Scientist: The target is FliS, a bacterial chaperone for flagellar secretion. Where does our antibody Fv sit on it?

Colleague: Mainly on helices, with some neighbouring loops. All structures and binding outcomes here are computational estimates, and none has been measured.

Scientist: The target sequence is: MLCSKQQALYAYTQTRISSIEHPLDPIIMLYESSIEALGKAVEAIREKDIQRKIRYIDKAIAILEGLLSSLNTEVGGEIALNLQELYLYMIKELTTANIKNDTAKVEHVTTLLKELKEAWTQIRLEFKSNQ

The starting binder, numbered sequentially along each chain, is: VH: EVQLQESGPSLVKPSQTLSLTCSVTGDAELILQWSWIRKFPGNKLEYMGYIRNEIYTHYHPSLKSRISITRDTSKNQYYLQLNSVTTEDTATYYCASLNGFVWGAGTTVTVSS VL: DIVLTQSPATLSVTPGDSVSLSCRASQSRSSKLHWYQQKSHESPRLLIKYADILASGIPSRFSGSGSGTDFTLSINSVETEDFGMYFCQQTSSNPTTFGGGTKLEIK

The predicted pose of the binder on its target:
């Protein structure tokens, strides 16, 4: 239990320059931004606004690619490797959804992101209360 | 849509410090990681290192003792410093988002007396 | 360090030919292998990401395949604008590395 939460934190732990910001805070903000972008993408699909759909799906993909590239698989262990595969899955699903205007795929990825954000938020809160 | 442009000197003398700036326009907020990559004469590409989340860095082991990558968030600029250069550092230098998904135009630096 | 070996070093073809470029990794890793094109006096341009995903704006005549240690970039019916250098890159392990390149040139 404690090892799993520590391993999850190490998935995004980096060599640090002196900083007071918690490493999960920017990660959680990126999750929020991707979820918001995908909500706007679904709206754009329903309004048949192809240019805004492309813009918002591409924004979410760019965020996922940033989250993927930021993973430290050398010290994050199995959790970092599982997150890597999940982000790749999401990128592929959104790429397909962008081509096919498939709102179900967009909403599926959104649900996964919300679940992960909730898990990261709980880990962040537990670290705050223990400090 | 992120656009990158390198700037700095085209000629640096041996033993000096090479300093380059990458200016970023567009949706830079979406990109967590900014990289420097160089191409030597003869078309060999070398990944030099990155800065992530504004403060975390990773450098190629062969450069670790003399490289510094930094950011000024107020200017949307990223910087490369390479100390104690030799003629072997003559190359075209690129800044890039992530590990090379978007590249700047590149700037050629010659190290010569 | 992961070494990426690209072959052939030079590939001479006529427009309309279909070609395959090889990238072999010294160790088996994830599918974090990417392909770039660089024409004379231009910066590199992403073609394929994560082994087989076509990058935005890239013509469908380009495709990627492979896993483990062996990766392939395929160009179906080469066009005159396709001549130039092609590089593979792995981002599975630090330090991130590039292959030595394949020059695609007109026969």
């Amino acid at each position: 239990m404690l090892c799993s939460k520590q391993q999850a934190l190490y998935a995004y732990t980096q060599t640090r320059i002196s900083s007071i910001e918690h490493p999960l805070d920017p990660i959680i903000m990126l999750y929020e931004s991707s979820i918001e972008a995908l909500g706007k993408a679904v709206e754009a699909i329903r309004e048949k606004d192809i240019q805004r759909k492309i813009r918002y799906i591409d924004k979410a993909i760019a965020i996922l690619e940033g989250l993927l590239s930021s993973l430290n698989t050398e010290v994050g262990g199995e959790i970092a490797l599982n997150l890597q595969e999940l982000y790749l899955y999401m990128i592929k699903e959104l790429t397909t959804a962008n081509i096919k205007n498939d709102t179900a795929k967009v909403e599926h990825v959104t649900t996964l992101l919300k679940e992960l954000k909730e898990a990261w938020t709980q880990i962040r809160l537990e670290f705050k209360s223990n400090q | 849509e992120v656009q990158l442009q390198e700037s700095g000197p085209s000629l640096v003398k041996p033993s000096q410090t090479l300093s380059l700036t990458c200016s970023v326009t567009g949706d830079a907020e979406l990109i967590l990681q900014w990289s420097w990559i160089r191409k030597f004469p003869g078309n060999k590409l070398e990944y030099m290192g990155y800065i992530r989340n504004e403060i975390y860095t990773h450098y190629h082991p062969s450069l670790k003792s003399r490289i510094s990558i930094t950011r000024d968030t107020s200017k949307n600029q990223y910087y490369l410093q390479l100390n104690s250069v030799t003629t072997e550092d003559t190359a075209t230098y690129y800044c890039a988002s992530l590990n090379g998904f978007v590249w700047g135009a590149g700037t050629t630096v010659t190290v010569s007396s | 360090d992961i070494v990426l070996t690209q072959s052939p070093a030079t590939l001479s073809v006529t427009p309309g030919d279909s070609v395959s470029l090889s990238c072999r990794a010294s160790q088996s890793r994830s599918s974090k292998l990417h392909w770039y094109q660089q024409k004379s006096h231009e910066s590199p341009r992403l073609l394929i990401k994560y082994a087989d995903i076509l990058a935005s704006g890239i013509p469908s005549r380009f495709s990627g395949s492979g896993s483990g240690t062996d990766f392939t970039l395929s160009i179906n019916s080469v066009e005159t604008e396709d001549f130039g250098m092609y590089f593979c890159q792995q981002t599975s392990s630090n330090p991130t590395t590039f292959g030595g390149g394949t020059k695609l040139e007109i026969k």

Is tyrosine in place of VH Leu32, with serine in place of VL Tyr50, likely to make it stickier?

Colleague: No, likely far less sticky. Originally, VH Leu32 rests on target Leu30 and Gly66, and VL Tyr50 covers Glu65, Leu68 and Leu88. The variant has no reliable pose, so crowding from the new tyrosine or a gap left by serine are only guesses.

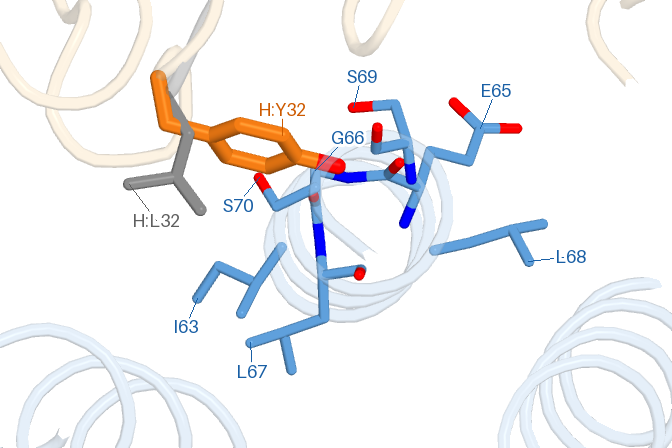
Tyrosine in place of VH Leu32, overlaid on the earlier pose near Ile63, Glu65 and Gly66, with the old side chain gray, the new orange and target residues blue. Here and below, any dashes link polar atoms that lie close in one sampled model; the description keeps to bonds found in a majority of the models.

Scientist: Take phenylalanine in place of VH Leu30, asparagine in place of VH Arg52, isoleucine in place of VH Asn99 and valine in place of VH Phe101. Stronger or weaker?

Colleague: Neither; predicted binding is comparable. Phenylalanine adds target Ala62, and isoleucine meets Glu65 as valine withdraws from it. Arginine's hydrogen bonds to target Gln14 and Ser69 disappear, so gains may offset losses.

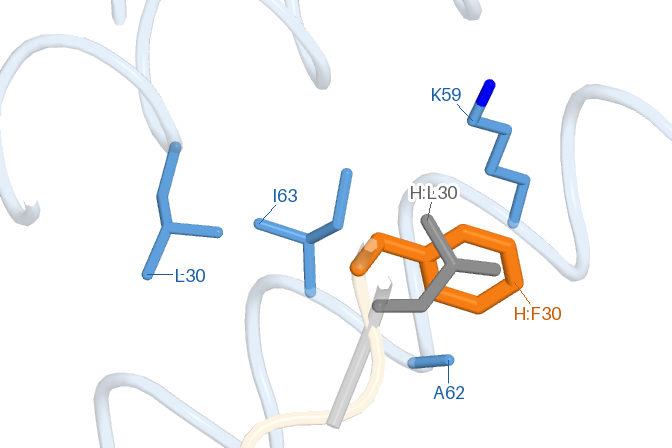
Phenylalanine in place of VH Leu30, beside target Lys59, Ala62 and Ile63.

Scientist: With tyrosine in place of VH Arg52, valine in place of VH Tyr56, aspartate in place of VL Ser31 and histidine in place of VL Ser92, does it bind less well?

Colleague: Yes, less well in the prediction. Aspartate gains a salt bridge to target Lys92, but arginine's hydrogen bonds go, and valine keeps only Gln14 of the Gln14 to Arg16 stretch. Those losses may outweigh the bridge.

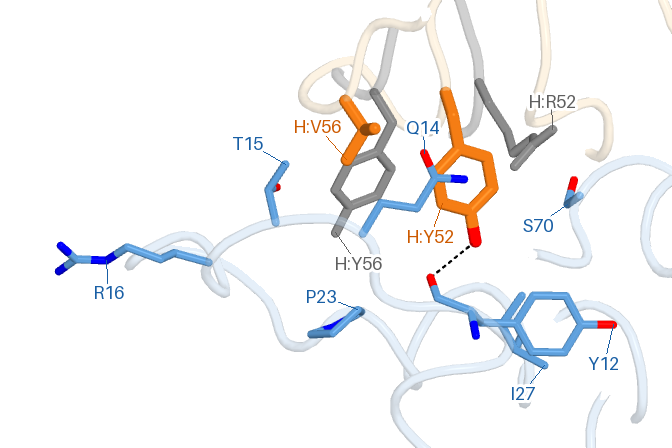
Tyrosine in place of VH Arg52 and valine in place of VH Tyr56, near target Gln14 and Ser70.

Scientist: Would isoleucine in place of VH Leu30, aspartate in place of VH Glu54 and glutamine in place of VL Ser92 make it stickier?

Colleague: Yes, likely stickier, and this becomes the running best. Isoleucine keeps target Lys59 and Ile63 and adds Leu30, perhaps fitting that greasy patch better. Aspartate and glutamine only graze the target, though credit can't be divided.

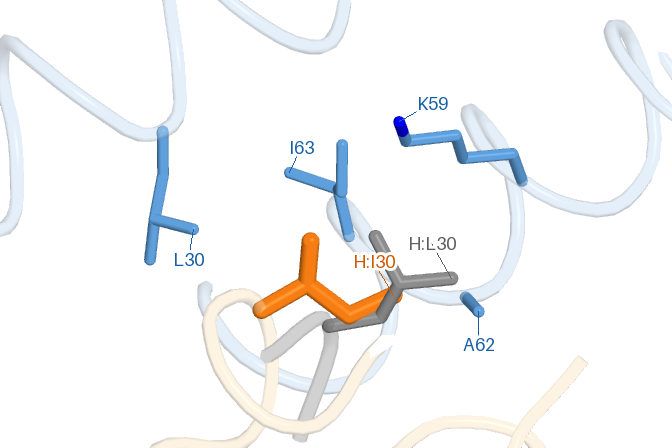
Isoleucine in place of VH Leu30, near target Leu30, Lys59 and Ile63.

Scientist: From there, valine in place of VH Gln33, glycine in place of VH Ile55 and glycine in place of VH Phe101: stronger or weaker?

Colleague: Weaker, by prediction. The glycines give up packing on target Ser18 and Glu65, and valine loses a faint touch on Ser69. The binder shifts and VH leaves target Leu30, suggesting those side chains help seat it.

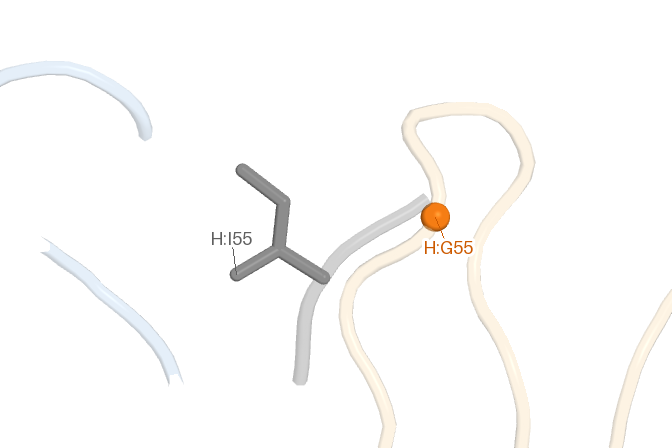
Glycine in place of VH Ile55, with the old binder overlaid on the new pose and no target residue close enough to draw.

Scientist: Does tyrosine in place of VH Asp27, isoleucine in place of VH Tyr56 and tyrosine in place of VL Ser31 bind less well than the running best?

Colleague: Yes, far less well in the model. VL Tyr31 gains target Gln84 and Leu88, but VH loses backbone hydrogen bonds to Thr13 and Gln14, and an acid near Lys59. A looser VH grip may be responsible.

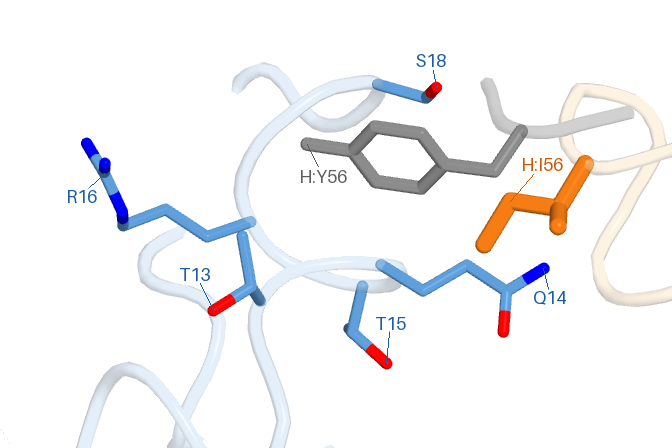
Isoleucine in place of VH Tyr56, beside target Thr13 and Gln14.

Scientist: Is it likely stickier with tyrosine in place of VH Arg52, leucine in place of VH Ile55, glutamine in place of VL Ser31 and arginine in place of VL Lys49?

Colleague: No, likely much less sticky. VL Arg49 preserves the salt bridge to target Glu65, and leucine reaches Pro26, but tyrosine loses the hydrogen bonds to Gln14 and the pose moves. Since asparagine was tolerated at VH 52, the ring may fit poorly.

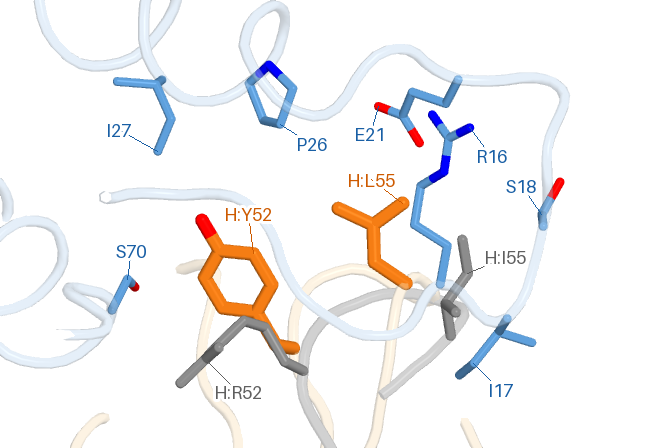
Leucine in place of VH Ile55 and tyrosine in place of VH Arg52, near target Ile17, Pro26 and Ser70.

Scientist: What would you call arginine in place of VL Ser30 with methionine in place of VL Lys32?

Colleague: A stronger binder, as modelled, and the new running best. Where serine only brushed target Gln84, arginine lies against Leu81 and pairs with Glu85. Methionine gives up lysine's hydrogen bonds but adds Leu88 to Leu68 and Gln84. Plausibly, the charge now meets an acid while an uncharged chain covers the leucines.

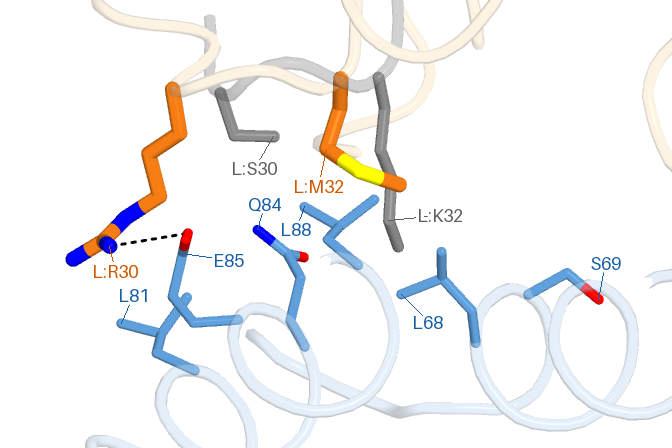
Methionine in place of VL Lys32 and arginine in place of VL Ser30, near target Leu68, Glu85 and Leu88.

Scientist: Does leucine in place of VH Ile30, methionine in place of VL Tyr50 and arginine in place of VL Asn94 bind less well than that?

Colleague: Yes, predicted binding falls sharply. Leucine keeps isoleucine's contacts and arginine bonds to target Leu71's backbone, but methionine drops Glu65 and Ile91 and the pose shifts. It may be a poor substitute for the broad ring.

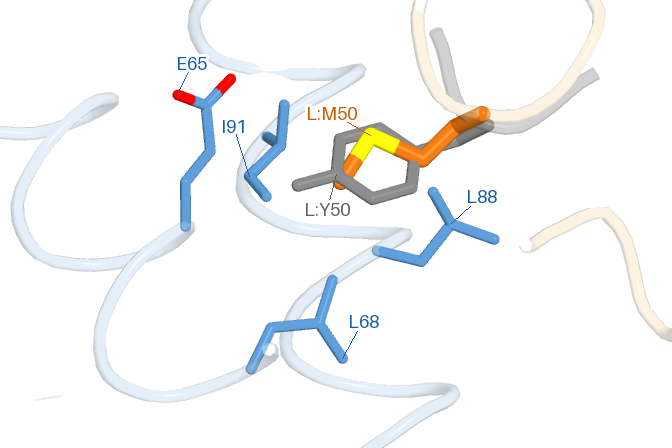
Methionine in place of VL Tyr50, near target Glu65, Leu68, Leu88 and Ile91.

Scientist: Will threonine in place of VH Ile30 and glutamate in place of VH Tyr56 make it stickier?

Colleague: No, likely unchanged. Threonine, branched like isoleucine, still meets target Lys59 and Ile63. Glutamate only skims the loop tyrosine covered, while VL Arg30 gains a bond to Gln84 in a shifted pose. VH Tyr56 seems dispensable.

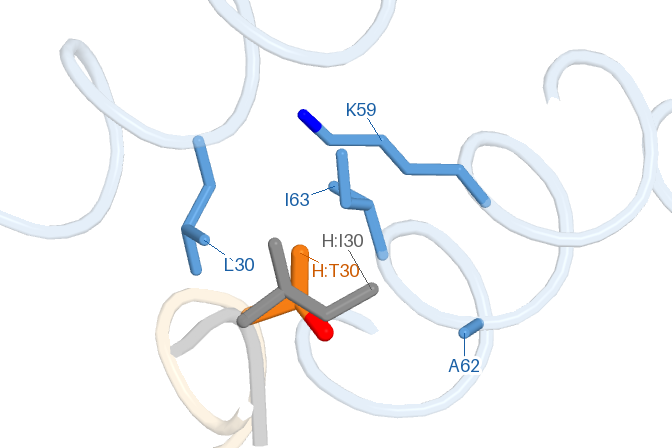
Threonine in place of VH Ile30, beside target Lys59 and Ile63.

Scientist: Stronger or weaker with phenylalanine in place of VH Tyr56, tryptophan in place of VH Phe101, serine in place of VL Arg30 and valine in place of VL Ser93?

Colleague: Much weaker, in the prediction. Tryptophan adds a hydrogen bond to target Glu65, but serine gives up Leu81 and the Glu85 bridge, a plausible cause. Phenylalanine also keeps only target Thr15, and the binder moves.

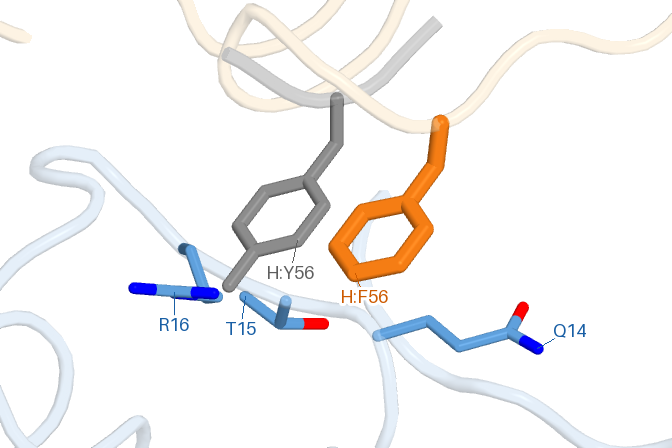
Phenylalanine in place of VH Tyr56, near target Gln14, Thr15 and Arg16.

Scientist: Does valine in place of VL Arg30 with phenylalanine in place of VL Tyr50 bind less well?

Colleague: Yes, it is expected to bind far less well. Phenylalanine keeps tyrosine's packing, whereas valine no longer holds the target. That points toward the lost Glu85 bridge again, though the missing hydroxyl could also matter.

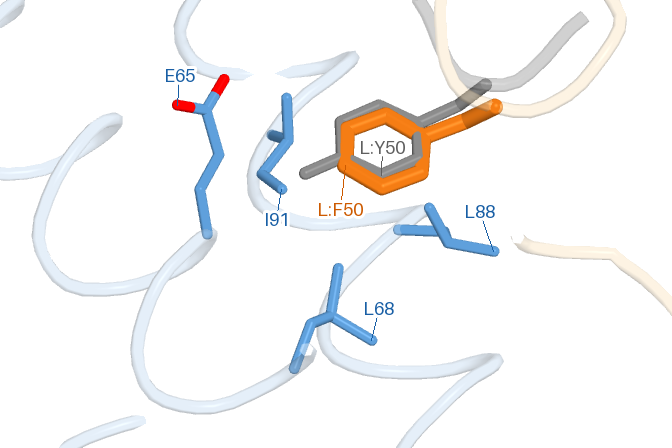
Phenylalanine in place of VL Tyr50, beside target Glu65, Leu68, Leu88 and Ile91.

Scientist: Is phenylalanine in place of VH Asn53, with leucine in place of VL Met32, likely to be stickier?

Colleague: No, likely about the same. Phenylalanine trades the target's Thr15 to Ile17 stretch for hydrophobic Pro26 and Leu30, while leucine loses Leu68 and Leu88. One mutation may cancel the other.

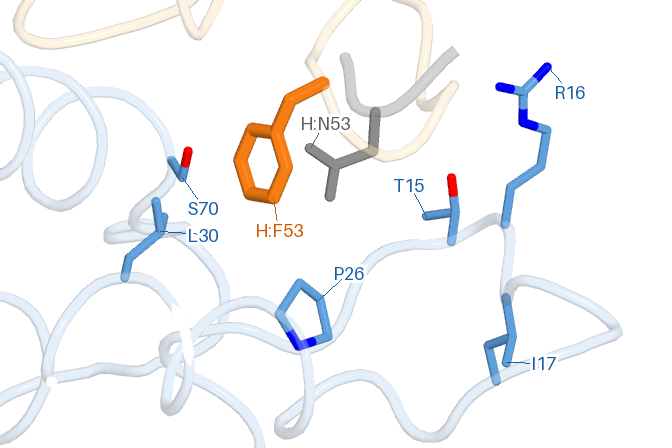
Phenylalanine in place of VH Asn53, near target Thr15, Pro26 and Leu30.

Scientist: And alanine in place of VH Ile30, proline in place of VH Leu32 and isoleucine in place of VH Leu98: stronger or weaker?

Colleague: Neither; the prediction is comparable. These positions release target Lys59, Ile63 and Glu65, although VH Ala30 and Ile31 take over Leu30. The contacts don't fully explain this tolerance.

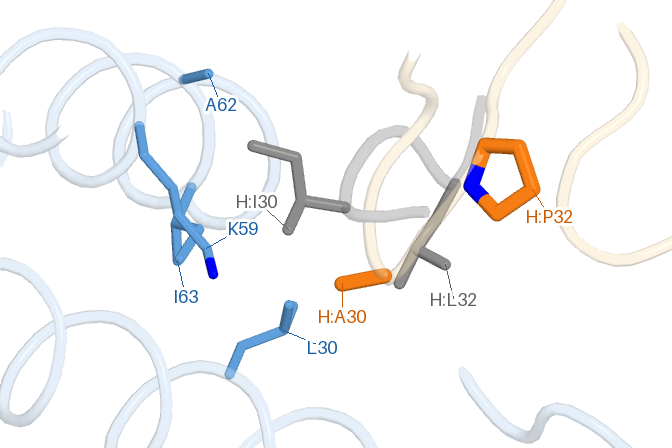
Alanine in place of VH Ile30 and proline in place of VH Leu32, near target Leu30, Lys59 and Ile63.

Scientist: Does histidine in place of VH Tyr56 with tyrosine in place of VL Asn94 bind less well?

Colleague: No, just as well in the model, so the running best stays. Histidine retains target Gln14 and Arg16, bonding to the latter's backbone. VL 94 merely swaps a glancing contact with Glu74 for one with Ser69.

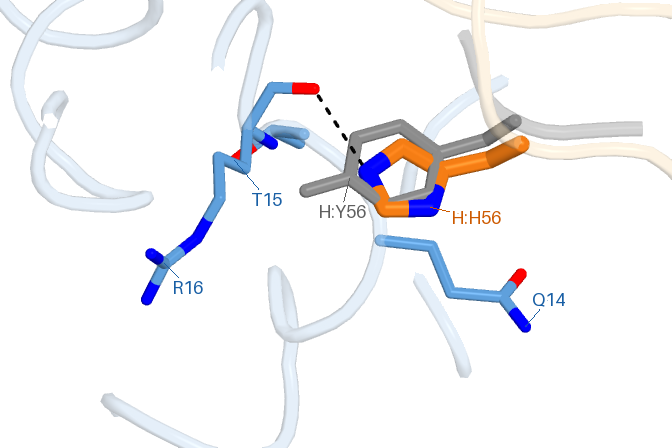
Histidine in place of VH Tyr56, beside target Gln14, Thr15 and Arg16.

Scientist: Would phenylalanine in place of VH Asn53, glycine in place of VH Leu98, threonine in place of VH Gly100 and tyrosine in place of VL Thr96 make it stickier?

Colleague: Yes, likely stickier, and it becomes the running best. Phenylalanine leaves the target loop for Pro26, Ile27 and Leu30, this time with VL Met32 retained. Glycine gives up Glu65, threonine and tyrosine make light contacts, and VH Asn99 bonds to Ala62's backbone. Burying the ring may help, but this step doesn't isolate it.

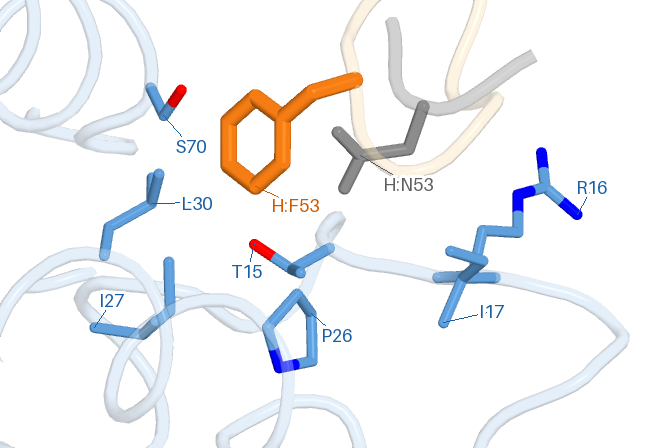
Phenylalanine in place of VH Asn53, near target Pro26, Ile27 and Leu30.

Scientist: Which design is best overall?

Colleague: That last one, with a confidently modelled interface and far better predicted binding than the start: VH: EVQLQESGPSLVKPSQTLSLTCSVTGDAEIILQWSWIRKFPGNKLEYMGYIRFDIYTHYHPSLKSRISITRDTSKNQYYLQLNSVTTEDTATYYCASGNTFVWGAGTTVTVSS VL: DIVLTQSPATLSVTPGDSVSLSCRASQSRRSMLHWYQQKSHESPRLLIKYADILASGIPSRFSGSGSGTDFTLSINSVETEDFGMYFCQQTQSNPYTFGGGTKLEIK

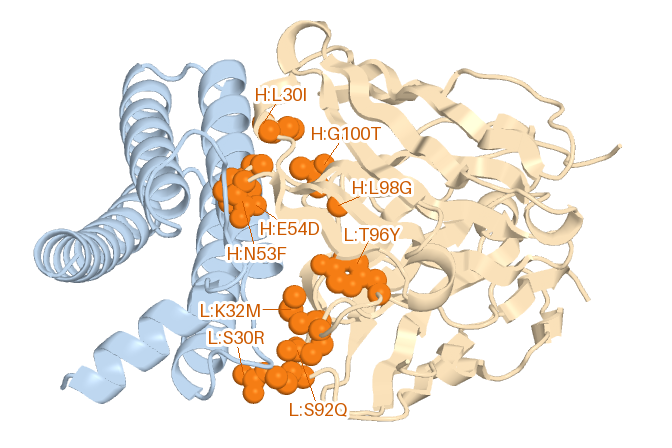
The final complex, target pale blue and binder pale orange, with side chains differing from the start as orange spheres.

Scientist: So what does this target want?

Colleague: The predictions favor covering its hydrophobic patches and pairing the nearby charges. On VL, that means Tyr50 over target Glu65, Leu68 and Leu88, flexible Met32 alongside, and Arg30 reaching Glu85, with Lys49 and Asp52 pairing with target Glu65 and Lys92. On VH, they favor Phe53 against target Pro26, Ile27 and Leu30, with Ile30 and Leu32 on the adjoining surface, though those two and VH 56 tolerate some change.

They argue against shortening VL Arg30, replacing VL Tyr50, putting tyrosine at VH 52, or stripping VH 55 and 101 to glycine together. Each warning is an inference, because those mutations always came with others.